Mutations in a minibinder against a glutaredoxin-like protein

The target was a glutaredoxin-like protein from leotiomyceta.

Target sequence: MFPTAICLAAVRVTLFTRANCGLCDTAKHTVTQLHTRRPFDYAELDIQLPSNKPWKDVYDFDVPVLHVQSVQADASLSDPKKLFHRWTEQEMETLIDQMEKQ

Starting minibinder sequence: SNFEDLPGDEIYEFMERAIEDESLIREVSPEVVEVFIRRLRKSASPEMLKVLREFLEAWAAAQ

Predicted structure:
Amino acid sequence: MFPTAICLAAVRVTLFTRANCGLCDTAKHTVTQLHTRRPFDYAELDIQLPSNKPWKDVYDFDVPVLHVQSVQADASLSDPKKLFHRWTEQEMETLIDQMEKQ
Amino acid sequence: SNFEDLPGDEIYEFMERAIEDESLIREVSPEVVEVFIRRLRKSASPEMLKVLREFLEAWAAAQ
């Protein structure tokens, strides 16, 4: 059994997305460009997958959505800061900076 | 086209464009406006609701 480890990434970034979504494609480009130069734990969540139905119920009209969360001392995730529809790398960096200070 | 079937991201982009395009906003029927209001009630996005408000203001001004 692995010991509990201190998480090396202080921030978790989740992109909520779907196929056939032009805004989602633009957002993915922005997120992945920033990820080449800035460390964070990154996941994409396809709301159309059946296992993601609870997220589809919440964000179906709003994708792309970005959650930016700090990883807390007990390994849980903070309440997210959120971006909707369109954002820049700078807007992401602002939220990531905020979450690193938590 | 059938506005009942547009996904949320396409509705968002349409509203953005229509706010800035007087000829497009004039062509929007009251039926389309009703569809957008009904469908967007479930949005979790403050930005969607802001764009909807601006769209409704532009539409009303164009009538």

All structures and effects on binding described here were predicted by computation, not measured.

The first design introduced E16Q, S45T and E47Q into the starting binder, the initial parent sequence, and its predicted affinity was far lower. Binder E16, in helix 1, had formed a salt bridge with target R86, while loop residue S45 had nestled against target D62, F84 and H85 and hydrogen-bonded to the histidine. E47 had only grazed H85. The mutant could not be placed reliably on the target, perhaps because it had lost a charge pair or crowded the serine's site.

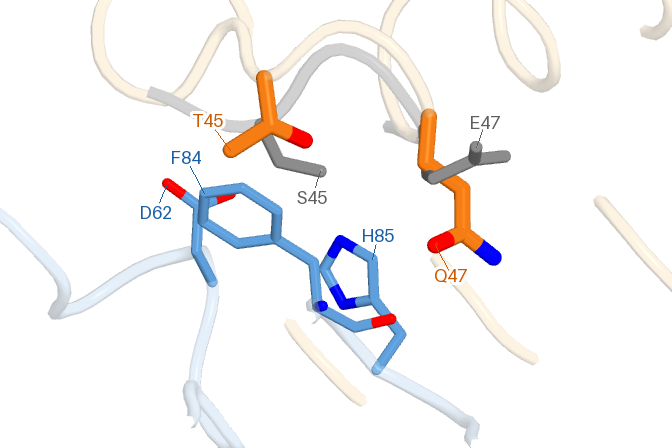
Binder S45T and E47Q overlaid on the parent pose near target D62, F84 and H85, with old side chains in gray, new ones in orange and target residues in blue. Dashes in these pictures mark polar contacts in a single prediction; the description keeps to bonds found in a majority of the models.

P7Y, D9E and A44Y together made the modelled interaction much weaker. In the parent sequence, P7 rested on target R18, and D9 paired with that arginine while touching target C21 and L23. Binder A44 lay against target Y59, its backbone hydrogen-bonded to target D62. No dependable pose emerged, and either bulky tyrosine or the longer acid could have been responsible.

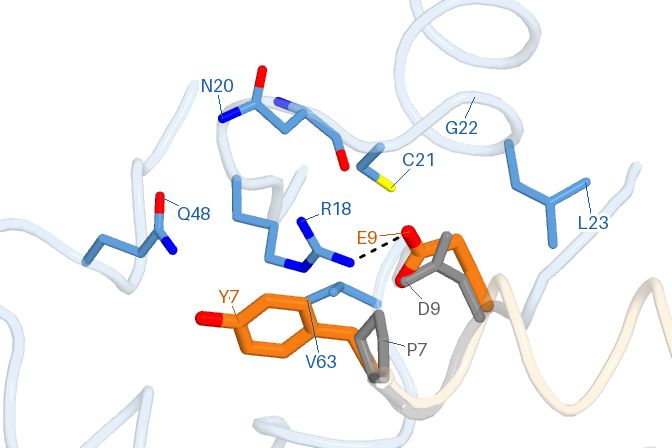
Binder D9E and P7Y with target residues including R18, C21 and L23.

The combination of R39T, S43R and M48K was expected to reduce affinity sharply. Binder R39, in helix 3, and M48, in helix 4, had both leaned on target F61, with M48 also reaching target H85, and binder S43 had hydrogen-bonded to target D62. The new binding geometry was uncertain. A short threonine and a charged lysine may have been poor partners for the phenyl ring.

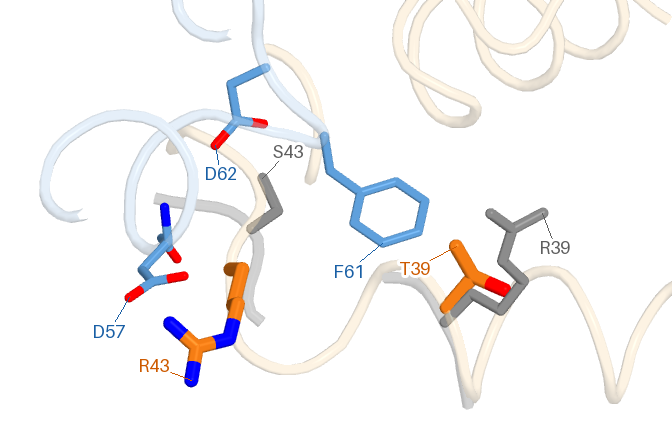
Binder S43R and R39T overlaid on the parent pose near target D57, F61 and D62.

With L6I, D9M and P46M, predicted affinity was far lower. Binder L6 had made no lasting contact, whereas P46 had sat against target F84. Methionine at position 9 could not reproduce the salt bridge to target R18, a plausible cost, although the design gave no trustworthy pose in which to examine it.

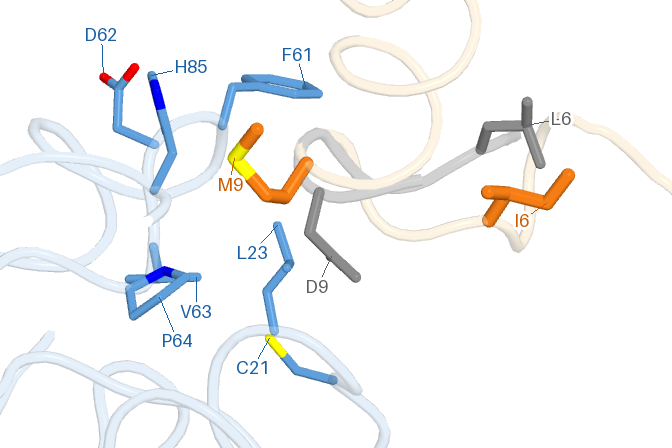
Binder D9M and L6I with target residues including C21, L23 and F61.

A design carrying P7S, E13F and R39Y greatly weakened the modelled interaction. Binder E13 had served two purposes, lying against target L23 and forming a salt bridge with target R86. Phenylalanine might have suited the leucine but offered the arginine no opposite charge. The binder's contacts with target R18 and F61 were altered too, and its position became uncertain.

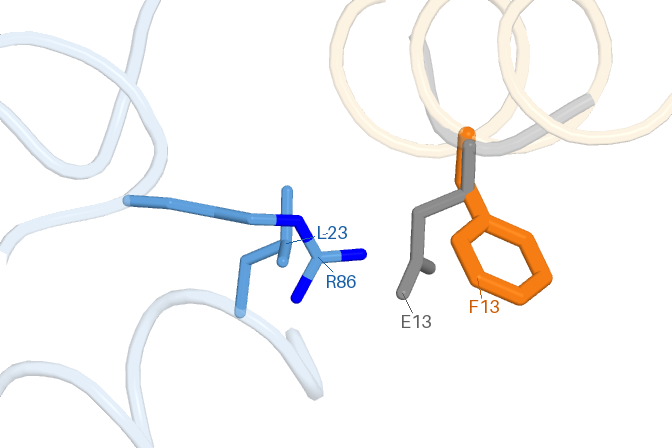
Binder E13F overlaid on the parent pose near target L23 and R86.

Predicted affinity fell steeply with D9K, S45T and M48H. The first mutation put a positive charge where the binder had paired with target R18, inviting repulsion, and the others changed residues that had touched target H85. No reliable complex was obtained. S45T had again appeared in company, so its own effect remained unknown.

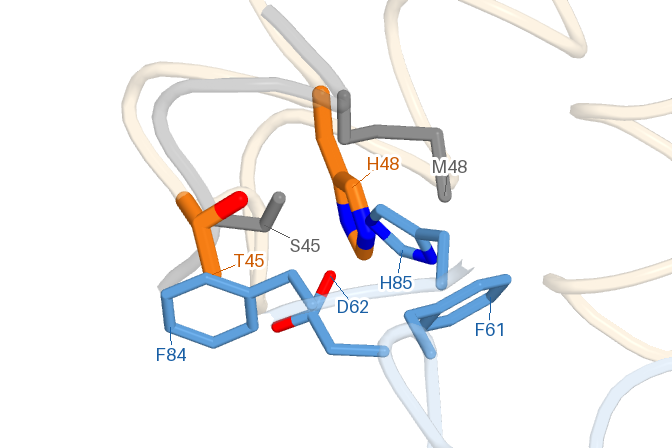
Binder S45T and M48H overlaid on the parent pose near target F61, D62, F84 and H85.

G8Q, Y12W and E13Y, all in helix 1, were expected to reduce affinity substantially. Binder G8 had only brushed target F61, and Y12 had rested on target H85. All three residues grew, and position 13 lost the charge that had matched target R86. Crowding or the missing charge might explain why no clear pose was found.

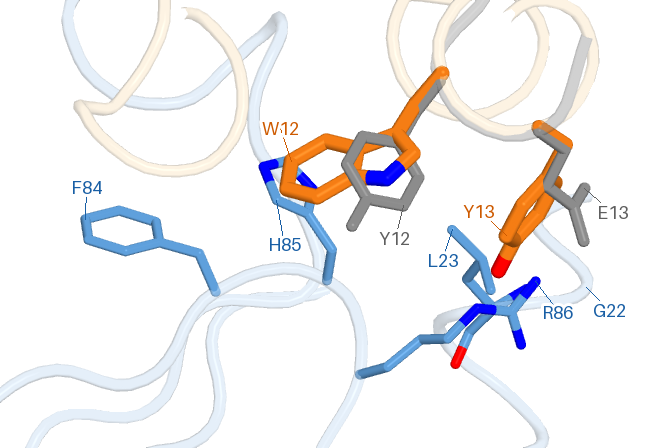
Binder Y12W and E13Y overlaid on the parent pose near target L23, H85 and R86.

The modelled interaction was also much weaker with E13K, S45V and M48F. Lysine reversed the charge facing target R86, valine removed the hydroxyl available to target H85, and phenylalanine replaced a flexible chain with a rigid ring. Any of these could have contributed to the binder's uncertain placement. None of the mutations so far was carried forward.

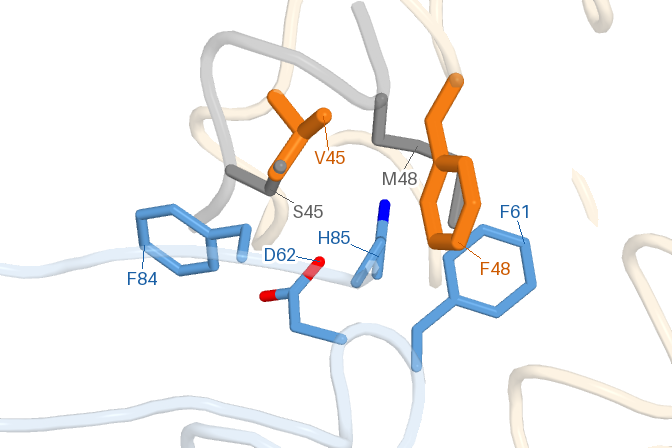
Binder S45V and M48F with target F61, D62, F84 and H85.

The single mutation A44V was expected to enhance affinity greatly. Like alanine, valine at this loop position touched target Y59 and made a backbone hydrogen bond to target D62. Nearby, binder K42 gained a contact with target F61. The larger, branched hydrophobic side chain may have fitted the tyrosine more closely or steadied the loop. This design became the parent sequence.

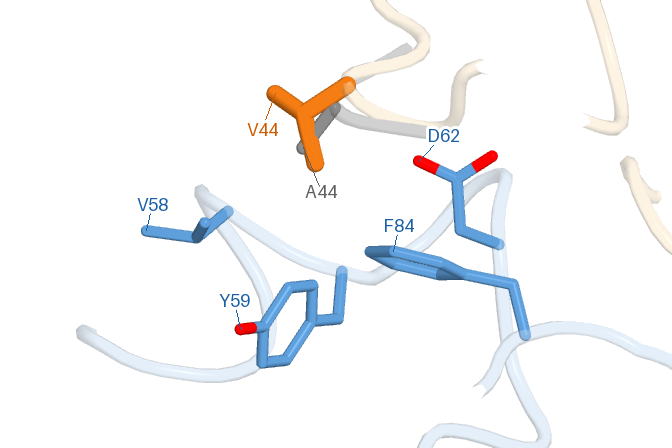
Binder A44V with target V58, Y59, D62 and F84.

On that background, Y12Q gave far lower predicted affinity. The binder's tyrosine had lain against target H85, and with glutamine no convincing pose remained. Because the mutation stood alone, it suggested that a flexible polar amide could not replace the broad aromatic surface beside the histidine. Y12 was retained.

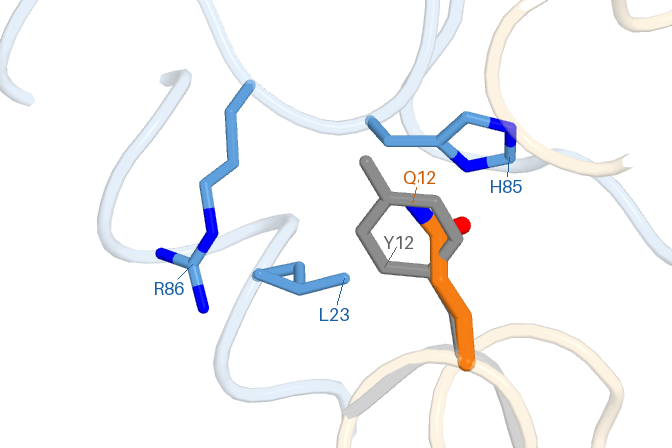
Binder Y12Q overlaid on the parent pose near target L23, H85 and R86.

R39K alone made the modelled interaction much weaker. Binder R39 had pressed against target F61, and the lysine design could not be positioned with confidence. Positive charge was evidently insufficient, and arginine's longer reach or flat guanidinium group may have suited the ring better. The parent sequence kept R39.

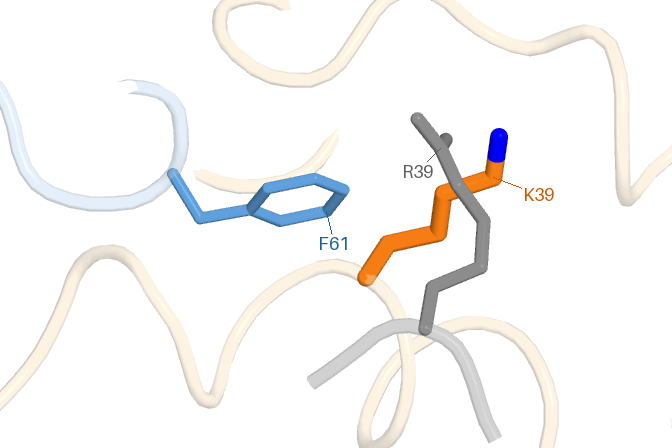
Binder R39K overlaid on the parent pose near target F61.

The next design combined F3Y, L24V and L49H, and its predicted affinity was higher. These binder positions lay in the opening loop, helix 2 and helix 4, respectively, and none touched the target consistently before or after mutation. The contacts therefore did not explain the gain, nor could any one mutation be credited. All three joined A44V in the parent sequence.

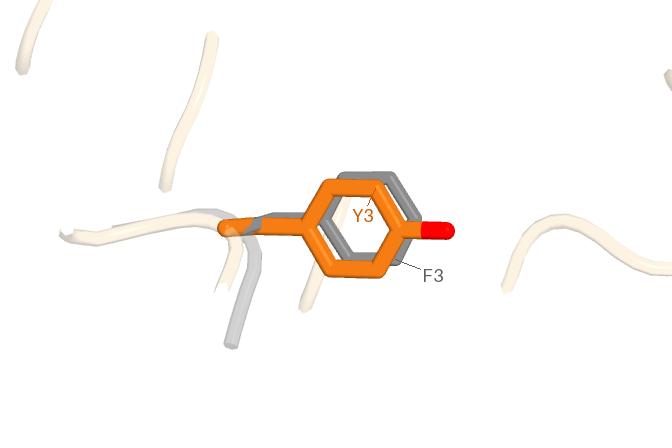
Binder F3Y, with no target residue close enough to be drawn.

E10A, V44K and M48K were expected to reduce affinity by a wide margin. Binder E10 had only skimmed target R18, but V44 had engaged target Y59 and D62, and M48 had rested on target H85. The binder adopted a different pose in which none of the mutated residues held a stable contact. Placing charges at two hydrophobic interface positions was a likely cause, and the design was set aside.

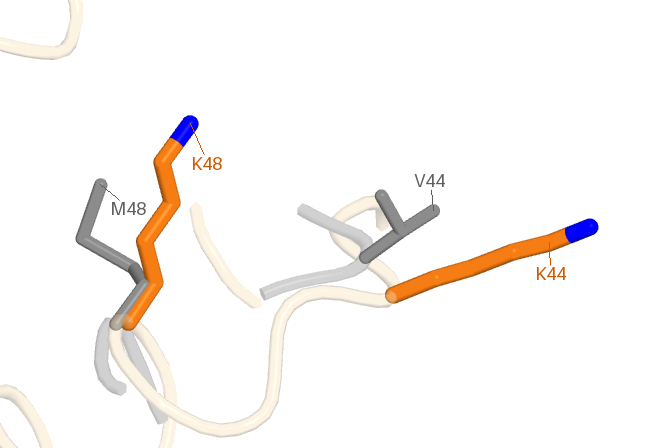
Binder V44K and M48K, with the parent binder overlaid on the new pose and no target residue close enough to be drawn.

E47T left predicted affinity about the same. In the parent sequence this helix 4 glutamate now lay against target F84, whereas threonine touched target H85 instead. One contact may have compensated for the other, and the negative charge appeared dispensable. The mutation was not kept.

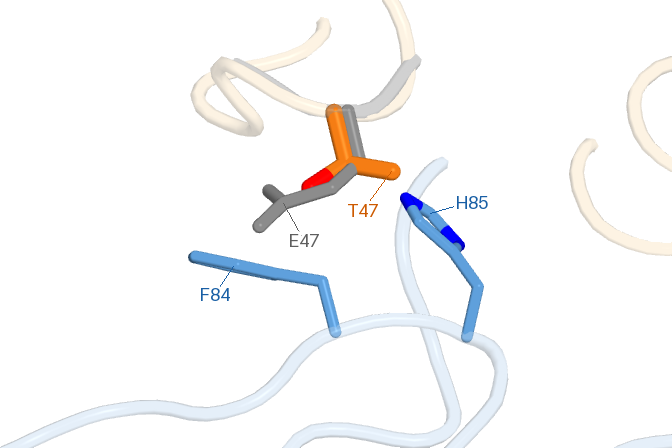
Binder E47T with target F84 and H85.

The modelled interaction was essentially unchanged by A60E. Neither alanine nor glutamate at this position in binder helix 4 made a persistent contact, so the added charge presumably had no partner on the target. The parent sequence kept A60.

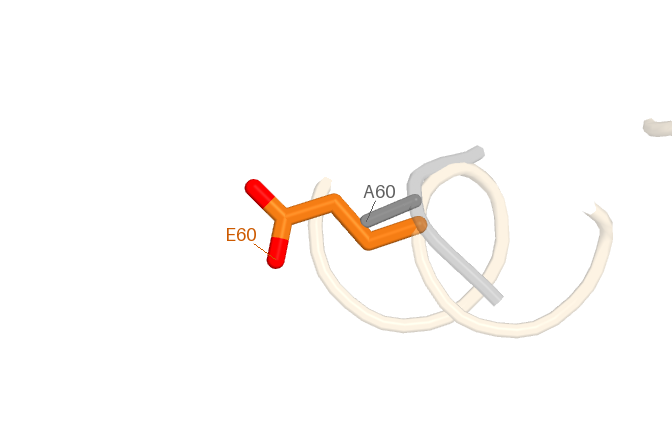
Binder A60E, with no target residue close enough to be drawn.

P7T was expected to have little effect on affinity. Threonine preserved the binder loop's contact with target R18 and added a hydrogen bond to it. That bond may have been offset by the cost of displacing water or by the loss of proline's rigidity. P7 was retained.

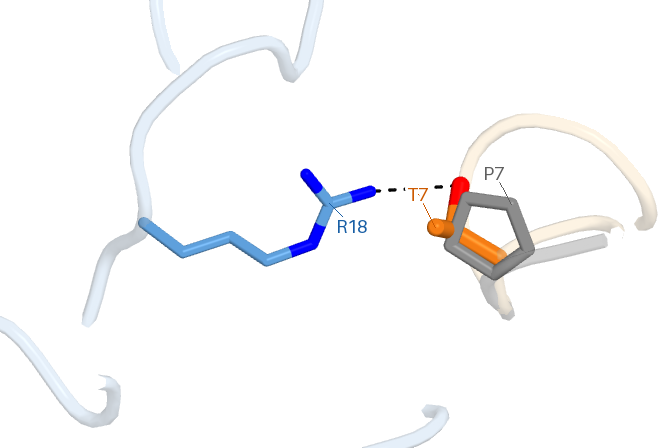
Binder P7T with target R18.

With E10R, K42A and M48L, predicted affinity was much lower. Binder position 10 lost its faint contact with target R18, and shortening K42 removed its contact with target F61. Leucine at position 48 touched both target H85 and F61, and binder I11 also came against F61, but these additions did not compensate. The missing lysine or a new positive charge near R18 may have mattered, although no mutation was tested separately.

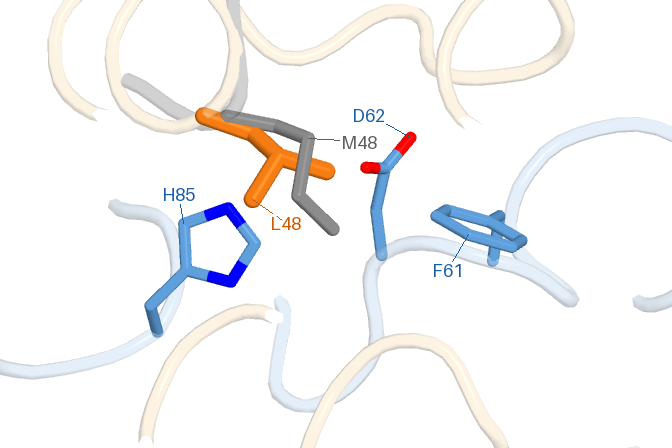
Binder M48L with target F61, D62 and H85.

The best design overall carried F3Y, L24V, A44V and L49H. Its predicted affinity was far higher than that of the starting binder, and its interface was modelled with confidence.

Final minibinder sequence: SNYEDLPGDEIYEFMERAIEDESVIREVSPEVVEVFIRRLRKSVSPEMHKVLREFLEAWAAAQ

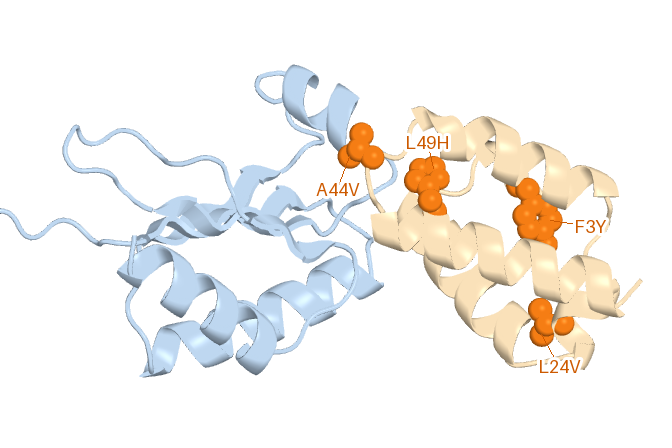
The whole final complex, with the target in pale blue, the binder in pale orange and the side chains that differ from the start as orange spheres.

Taken together, the predictions favored a binder whose first helix offered acidic side chains to the target's arginines, with D9 facing target R18, and E13 and E16 facing target R86. Every design that changed these acids had much lower predicted affinity, although each carried other mutations as well. Single mutations gave firmer support to aromatic Y12, which finally lay against target L23 and H85, and to arginine over lysine at binder position 39, which shared target F61 with binder K42.

In the loop after helix 3, the predictions favored a compact hydrophobic residue against target Y59, with valine at position 44 clearly preferred to alanine. The small, polar S43 and S45 on either side hydrogen-bonded to target D62 and H85, respectively, while binder P46 and E47 met target F84 and hydrophobic M48 met H85. Binder positions 7 and 47 tolerated threonine, position 60 tolerated glutamate, and Y3, V24 and H49 were favored as a group without steady target contact. The clearest changes to avoid were Y12Q and R39K. On the weaker evidence of combined mutations, the predictions also disfavored removing or reversing the salt-bridging charges, placing tyrosine or lysine at position 44, branching the side chain at position 45, and replacing K42 or M48.